# Editing a minibinder against a bacterial DUF3052 domain-containing protein

A leucine on a helix, surrounded largely by charged side chains, marked the binding site on the target, a bacterial DUF3052 domain-containing protein. The binder was a 63-residue design with three helices. All structures and binding effects described here were predicted by computation, and none was measured.

Target sequence: MALAAAGYSDTPLPAKLGLKDGMVAAFIALPPELDELADAVNFAQVDRLAEWSAISGSLKYDAVHAFTRQRAEIEDRLGDVETAIKRDGMVWVSWPKKASKVPTDVTEDVIRAEALKRDLVDVKVAAVNEIWSGLKLVIRKDRR

Starting binder: MSPEERARARLRKALSDYKRYVRGGGSKDARDSLYDQIAEARAAALKELPKAEVHRIIDEVLQ

The two are predicted to dock like this:
């Protein structure tokens, strides 16, 4: 009997974010109250980066989850994050919800605009917790 | 119309269509088609216009 068939309405946060065993992942500026995300599955490797400028490498990560309150961090570093993920990898960008009252100049539209300047496209929105929203980005499919 | 004017118009249209989709919803296939149209329009625009202008158009339409 499948539990999902019972009208299950809540998805655990790691599953909601698409985290899977065996992934190579990075967490950028992970809030302390969400620290358990970095241990949520049996990752093959986890890099905990204090700031966006620390992301490096090419075609390295299955998943990057980056937190920000300032659009400048996205403007400056989303390209480096894009370079660092595998072609089938994903990026979650999280920013404070308006209701959280945390000051921010980041909006969903800011993230979309920055993604569409590059080869990233938004595919999913999710609440990460009471403070943080997330927008999932993937590398667009090449149709040449 | 000049190649530059055509490139601006194409990019603005693709972005406006996507903005309308985001506001109104739709199928996954429609979304994927819109992403492809944006990528093609941006590539064409970068052949005709400075990168800074292309990025300014993206910001203007999506805000």
């Amino acid at each position: 009997m499948a539990l999902a068939a019972a009208g299950y309405s809540d998805t655990p946060l790691p599953a909601k974010l698409g985290l899977k065993d065996g992934m190579v992942a990075a967490f950028i500026a992970l809030p302390p109250e969400l620290d358990e995300l970095a241990d949520a599955v049996n990752f093959a490797q986890v890099d905990r980066l204090a700031e966006w400028s620390a992301i490096s490498g090419s075609l390295k990560y299955d998943a990057v989850h980056a937190f920000t309150r300032q659009r400048a961090e996205i403007e400056d570093r989303l390209g480096d994050v894009e370079t660092a993920i595998k072609r089938d990898g994903m990026v979650w960008v999280s920013w404070p919800k308006k209701a959280s009252k945390v000051p921010t100049d980041v909006t969903e539209d800011v993230i979309r605009a920055e993604a569409l300047k590059r080869d990233l496209v938004d595919v999913k929105v999710a609440a990460v917790n009471e403070i943080w929203s997330g927008l999932k980005l993937v590398i667009r499919k090449d149709r040449r | 119309m000049s190649p530059e004017e055509r490139a601006r118009a194409r990019l603005r249209k693709a972005l406006s269509d996507y903005k309308r989709y985001v506001r109104g919803g739709g199928s996954k296939d429609a979304r994927d088609s819109l992403y492809d149209q944006i990528a093609e329009a941006r590539a064409a625009a970068l052949k005709e216009l400075p990168k800074a202008e292309v990025h300014r158009i993206i910001d203007e339409v999506l805000q």

That leucine, target Leu116, lay against binder Tyr18, Tyr35 and Ile38. Nearby, binder Arg42 reached the target's backbone and Asp119, while the binder's third helix rested on target Ala113 and Lys117. Each new design was made from the best design so far and compared with it.

Design 1. His55Arg/Asp59Gln, in the third helix, ranked far worse than the start. His55 had rested against target Lys117, and Asp59 had formed a salt bridge with it. Adding a positive charge and removing a negative one beside a lysine may have been unfavorable, but the binder could not be placed reliably enough to tell. Both edits were dropped.

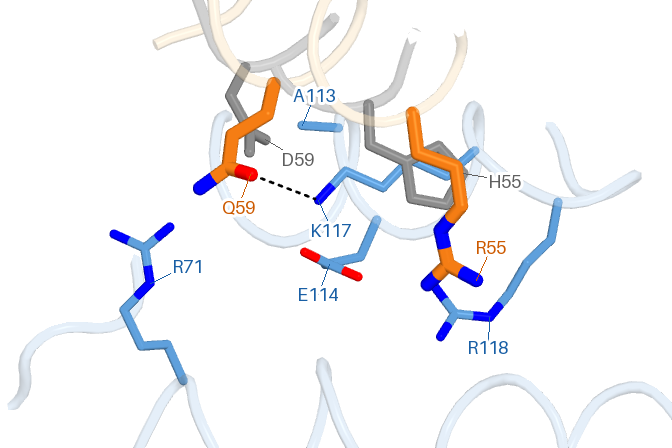
His55Arg/Asp59Gln near target Glu114, Lys117 and Arg118, with old side chains in gray, new ones in orange and target residues in blue. Here and below, any dashes link polar atoms that lie close in one sampled model; the text counts only contacts that most of the models share.

Design 2. Ser27Gly, in the loop between the first two helices, raised predicted affinity and was kept. Neither residue touched the target steadily. Elsewhere, binder Asp36 gained a salt bridge to target Arg140, while Tyr18 lost its hydrogen bond to target Arg112 and Arg31 stopped packing against target Val123. Glycine allows unusual backbone angles and may have eased the turn, though the contacts did not settle the cause.

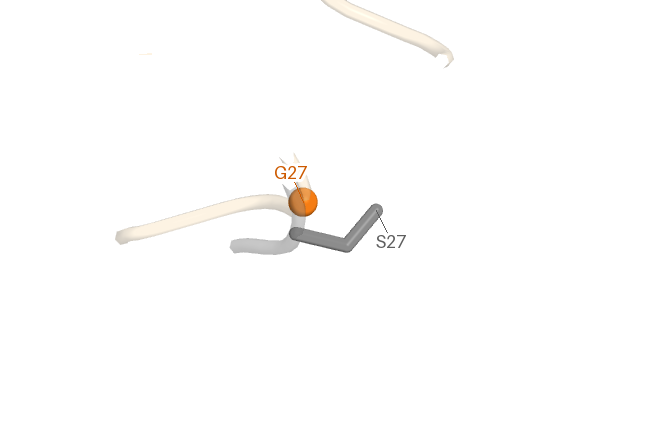
Ser27Gly, with no target residue near enough to be drawn.

Design 3. With Ile38Val, in the second helix, the modelled interaction got stronger, and the edit was carried forward. Valine, one carbon smaller, still touched target Leu116. Binder Arg23 gained a salt bridge to target Asp109, and Tyr18 settled against target Asp122, although Tyr35 lost its hydrogen bonding to that aspartate. The smaller side chain perhaps let the helices seat differently.

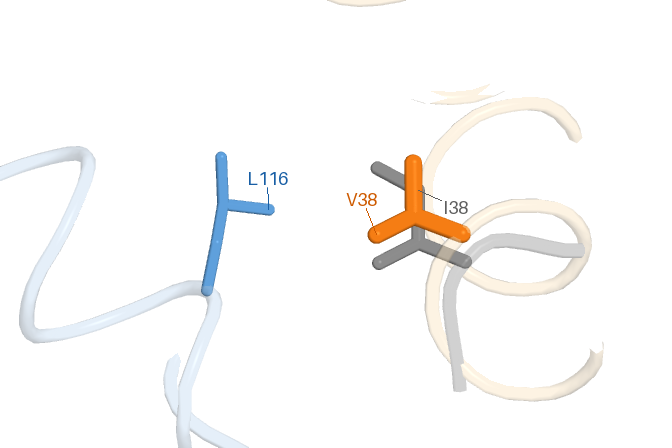
Ile38Val beside target Leu116.

Design 4. Tyr18Asn, in the first helix, ranked worse and was set aside. The tyrosine had lain against target Arg112, Leu116 and Asp122 and hydrogen-bonded to the aspartate. Asparagine only grazed Arg112 and Leu116, and was probably too short to fill the ring's place.

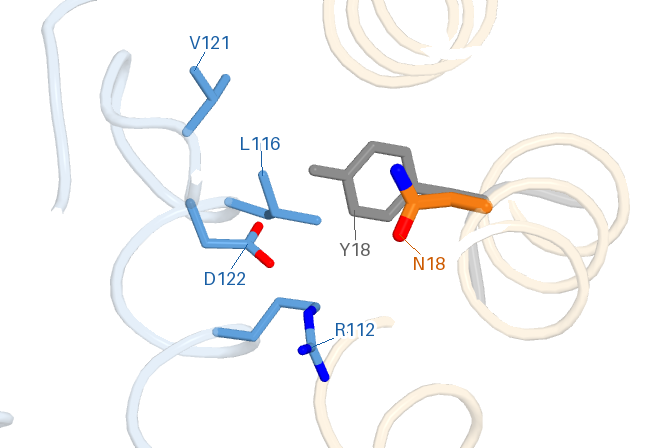
Tyr18Asn among target Arg112, Leu116, Val121 and Asp122.

Design 5. Ile58Pro, in the third helix, lowered predicted affinity sharply and was discarded. Proline kept the isoleucine's contacts with target Ala113 and Lys117, but neither it nor binder Val38 now packed against target Leu116. Proline also lacks the backbone hydrogen that helices use for bonding, so it may have distorted this one.

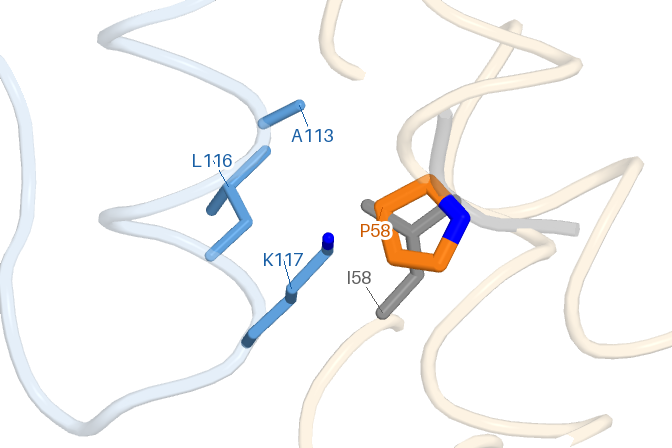
Ile58Pro with target Ala113, Leu116 and Lys117.

Design 6. His55Leu/Ile58Met, both in the third helix, ranked far below the best design so far and was not kept. His55 had touched target Lys117, and Ile58 had covered target Ala113, Leu116 and Lys117. Both replacements were hydrophobic, yet no dependable bound arrangement emerged, leaving the result unexplained.

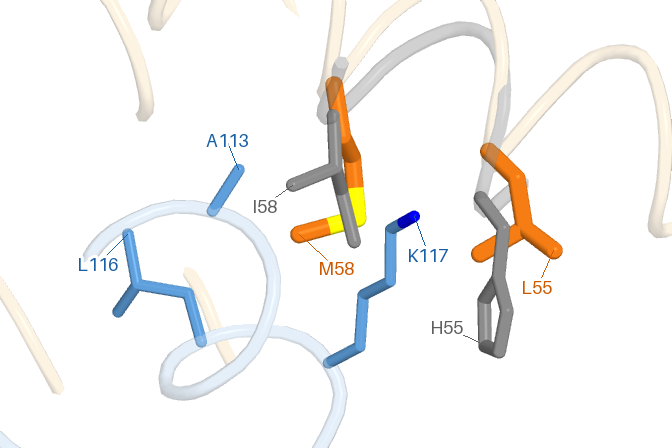
His55Leu/Ile58Met near target Ala113, Leu116 and Lys117.

Design 7. Ile58Tyr/Asp59Trp, on the same helix, made the modelled interaction much weaker, and the original pair stayed. The edits replaced a compact hydrophobic residue and the salt-bridge partner of target Lys117 with large rings. Crowding or the lost charge could have been responsible, but the binder's position was too uncertain to show new contacts.

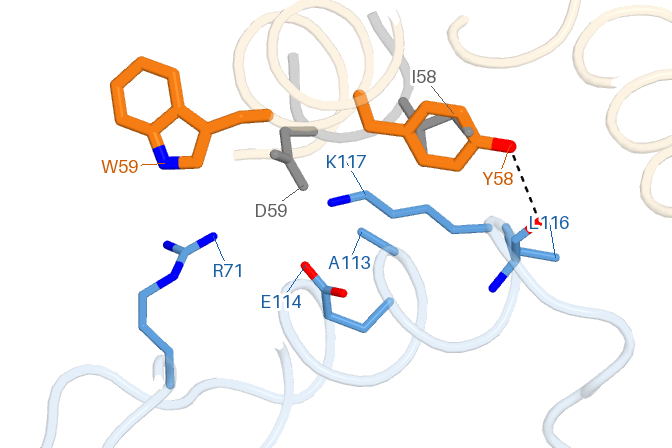
Ile58Tyr/Asp59Trp with target Ala113, Glu114, Leu116 and Lys117.

Design 8. After Arg42Gln, in the second helix, predicted affinity fell steeply, so arginine was retained. Despite lying near positively charged target Arg140, it had formed a salt bridge with target Asp119 and hydrogen bonds to the backbone of Leu116 and Arg118. Shorter, neutral glutamine merely brushed target Leu116 and Lys117, suggesting that reach and charge mattered here.

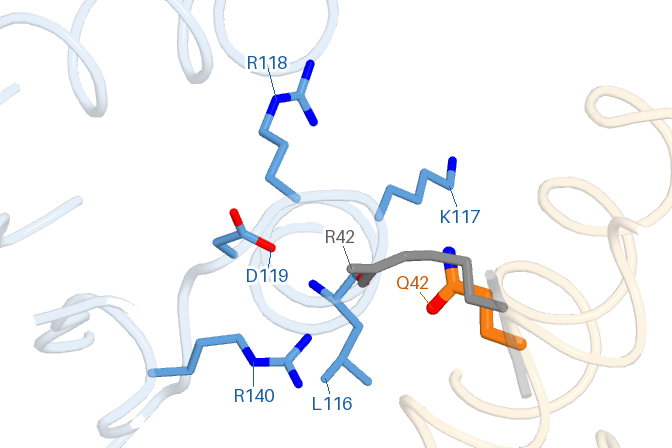
Arg42Gln beside target Leu116, Lys117, Arg118, Asp119 and Arg140.

Design 9. Tyr18Phe/Arg42His, spanning the first two helices, ranked far worse and was dropped. Phenylalanine still lay against target Arg112 and Leu116 but had no hydroxyl to offer Asp122. Histidine touched target Lys117 without reproducing arginine's salt bridge or backbone hydrogen bonds. Design 8 suggested that losing arginine could have sufficed, so the hydroxyl's value remained unknown.

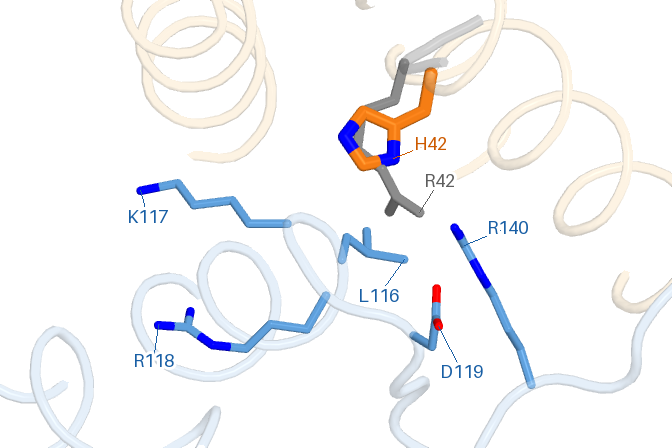
Arg42His near target Leu116, Lys117, Arg118 and Asp119.

Design 10. Tyr18Arg greatly weakened the modelled interaction, and tyrosine remained in the first helix. Arginine formed a salt bridge with target Asp122, but gave up the ring's packing and brought positive charge close to target Arg112. Together with the asparagine result, this suggested that a polar partner alone could not replace the aromatic surface.

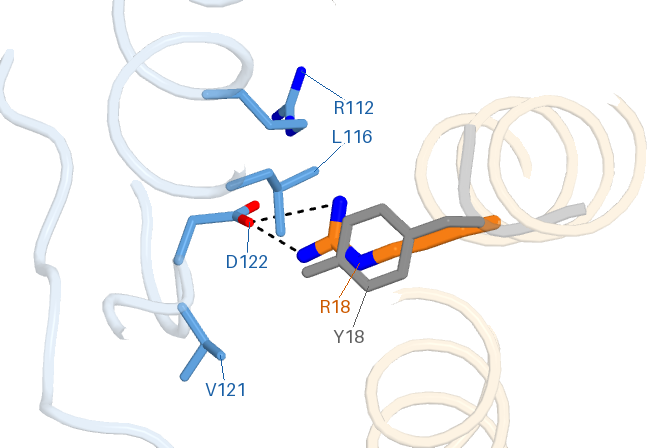
Tyr18Arg among target Arg112, Leu116, Val121 and Asp122.

Design 11. With Tyr35Leu/Ala39Trp, in the second helix, predicted affinity rose, and both edits were carried forward. Tyr35 had packed broadly and hydrogen-bonded to the target backbone at Ala115, Arg118 and Leu120, whereas leucine touched only target Val121. One turn along, alanine had reached only target Arg140, while tryptophan covered Leu116, Val121 and Arg140. Shrinking one side chain plausibly made room for the other, but neither edit was tried alone.

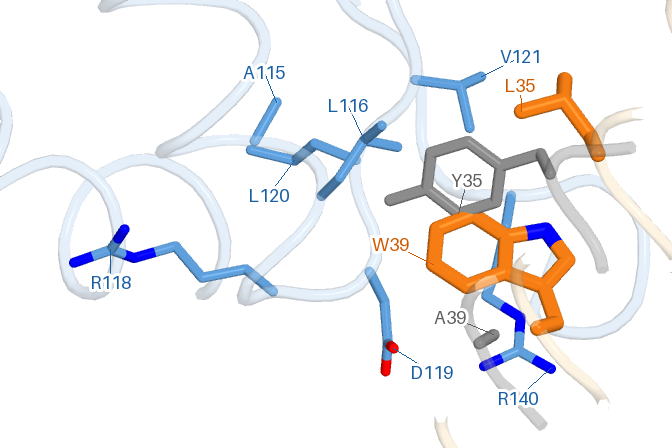
Tyr35Leu/Ala39Trp with target Ala115, Leu116, Leu120, Val121 and Arg140.

Design 12. His55Asp, in the third helix, ranked about level with the best design so far and was not adopted. Aspartate leaned on target Lys117 as histidine had, and its negative charge produced no salt bridge.

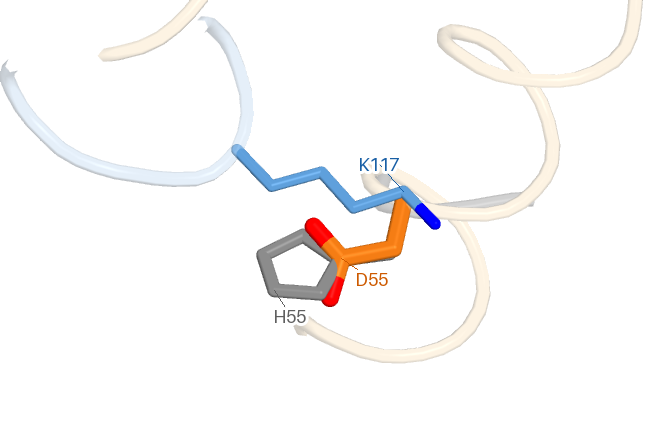
His55Asp beside target Lys117.

Design 13. Leu35Val/Asp59Arg, in the second and third helices, caused a large fall in predicted affinity and was discarded. Valine preserved the contact with target Val121, but arginine turned the salt bridge with target Lys117 into a meeting of like charges. Repulsion seemed the likelier cause, although a cost from valine could not be excluded.

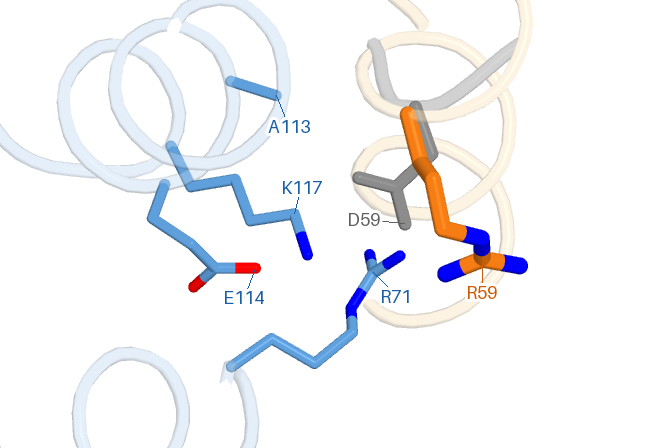
Asp59Arg near target Arg71, Ala113, Glu114 and Lys117.

Design 14. Arg42Trp, in the second helix, left the modelled interaction far weaker and was rejected. Tryptophan packed against target Leu116 and Lys117, but the backbone hydrogen bonds and the salt bridge to target Asp119 were gone. Bulk apparently could not replace arginine's charged tip, which suits the carbonyl oxygens exposed at a helix end.

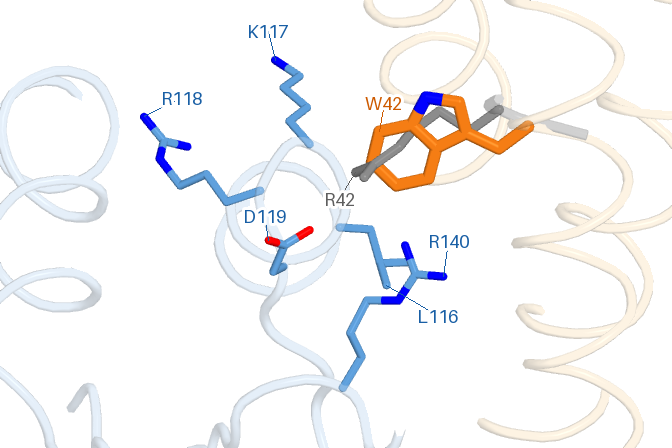
Arg42Trp with target Leu116, Lys117, Arg118, Asp119 and Arg140.

Design 15. His55Phe left predicted affinity essentially unchanged, so histidine stayed. Phenylalanine made the same contact with target Lys117. Since aspartate had also been neutral in effect, this third-helix position appeared tolerant of quite different chemistry.

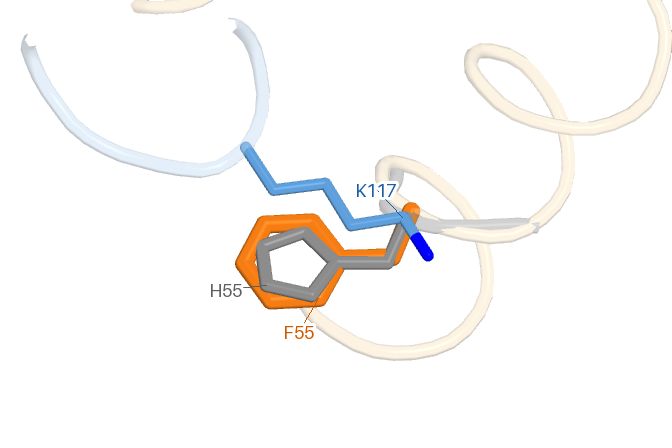
His55Phe beside target Lys117.

Design 16. Arg23Lys, in the first helix, ranked about the same and was not taken up. Lysine maintained the salt bridge to target Asp109, though it came near positively charged target Arg112. Either basic side chain seemed adequate.

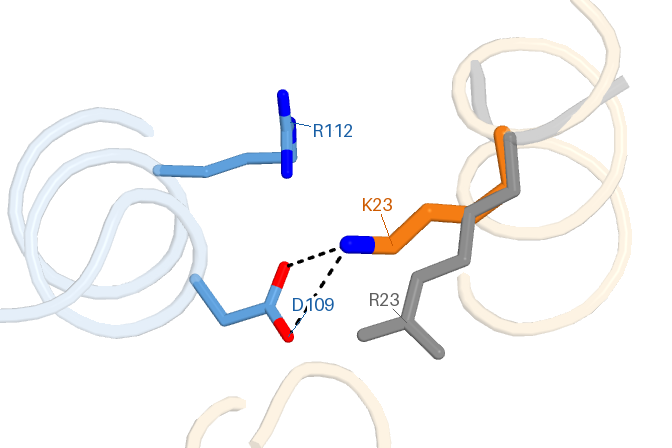
Arg23Lys with target Asp109 and Arg112.

Design 17. With Asp59Glu, in the third helix, the modelled interaction held steady, and aspartate was retained. Glutamate kept the salt bridge to target Lys117 and added packing against it, while remaining near negatively charged target Glu114. Charge probably mattered more than length here.

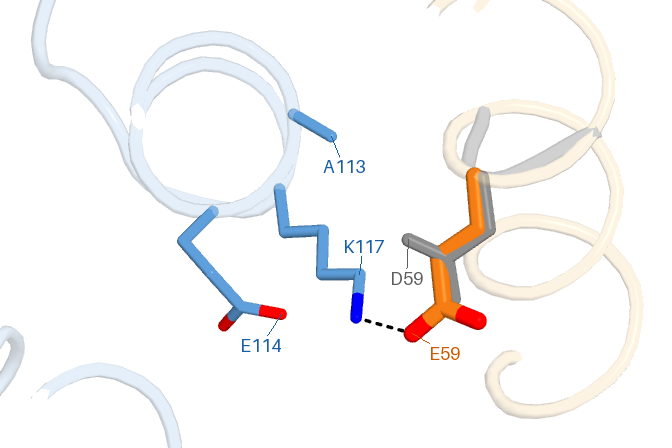
Asp59Glu near target Ala113, Glu114 and Lys117.

The best design overall was design 11, carrying Ser27Gly/Tyr35Leu/Ile38Val/Ala39Trp. It ranked far better than the start, and its interface was predicted with confidence.

Final binder: MSPEERARARLRKALSDYKRYVRGGGGKDARDSLLDQVWEARAAALKELPKAEVHRIIDEVLQ

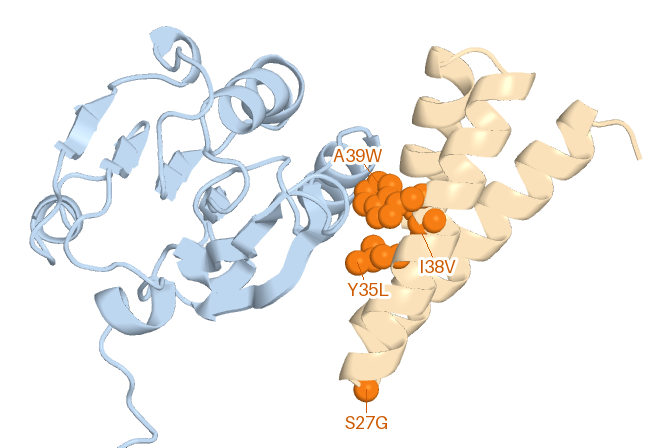
The final complex, with the target in pale blue, the binder in pale orange and side chains that differ from the start as orange spheres.

The predictions favored a binder that covered target Leu116 and Val121 with hydrophobic side chains and matched the charges around them. On the binder, that meant tyrosine at 18 against target Arg112, Leu116 and Asp122, leucine at 35 paired with tryptophan at 39, and arginine at 42 reaching the target's backbone and Asp119. Valine at 38 and glycine at 27 each helped, and isoleucine remained the preferred residue at 58. Either acid at 59 suited target Lys117, arginine or lysine at 23 suited target Asp109, and position 55 accepted histidine, aspartate or phenylalanine.

The predictions argued against a short polar or positive side chain at binder position 18, any of the tested replacements for Arg42, and proline at 58. They also disfavored removing the negative charge at 59, though that was only ever tried alongside another edit.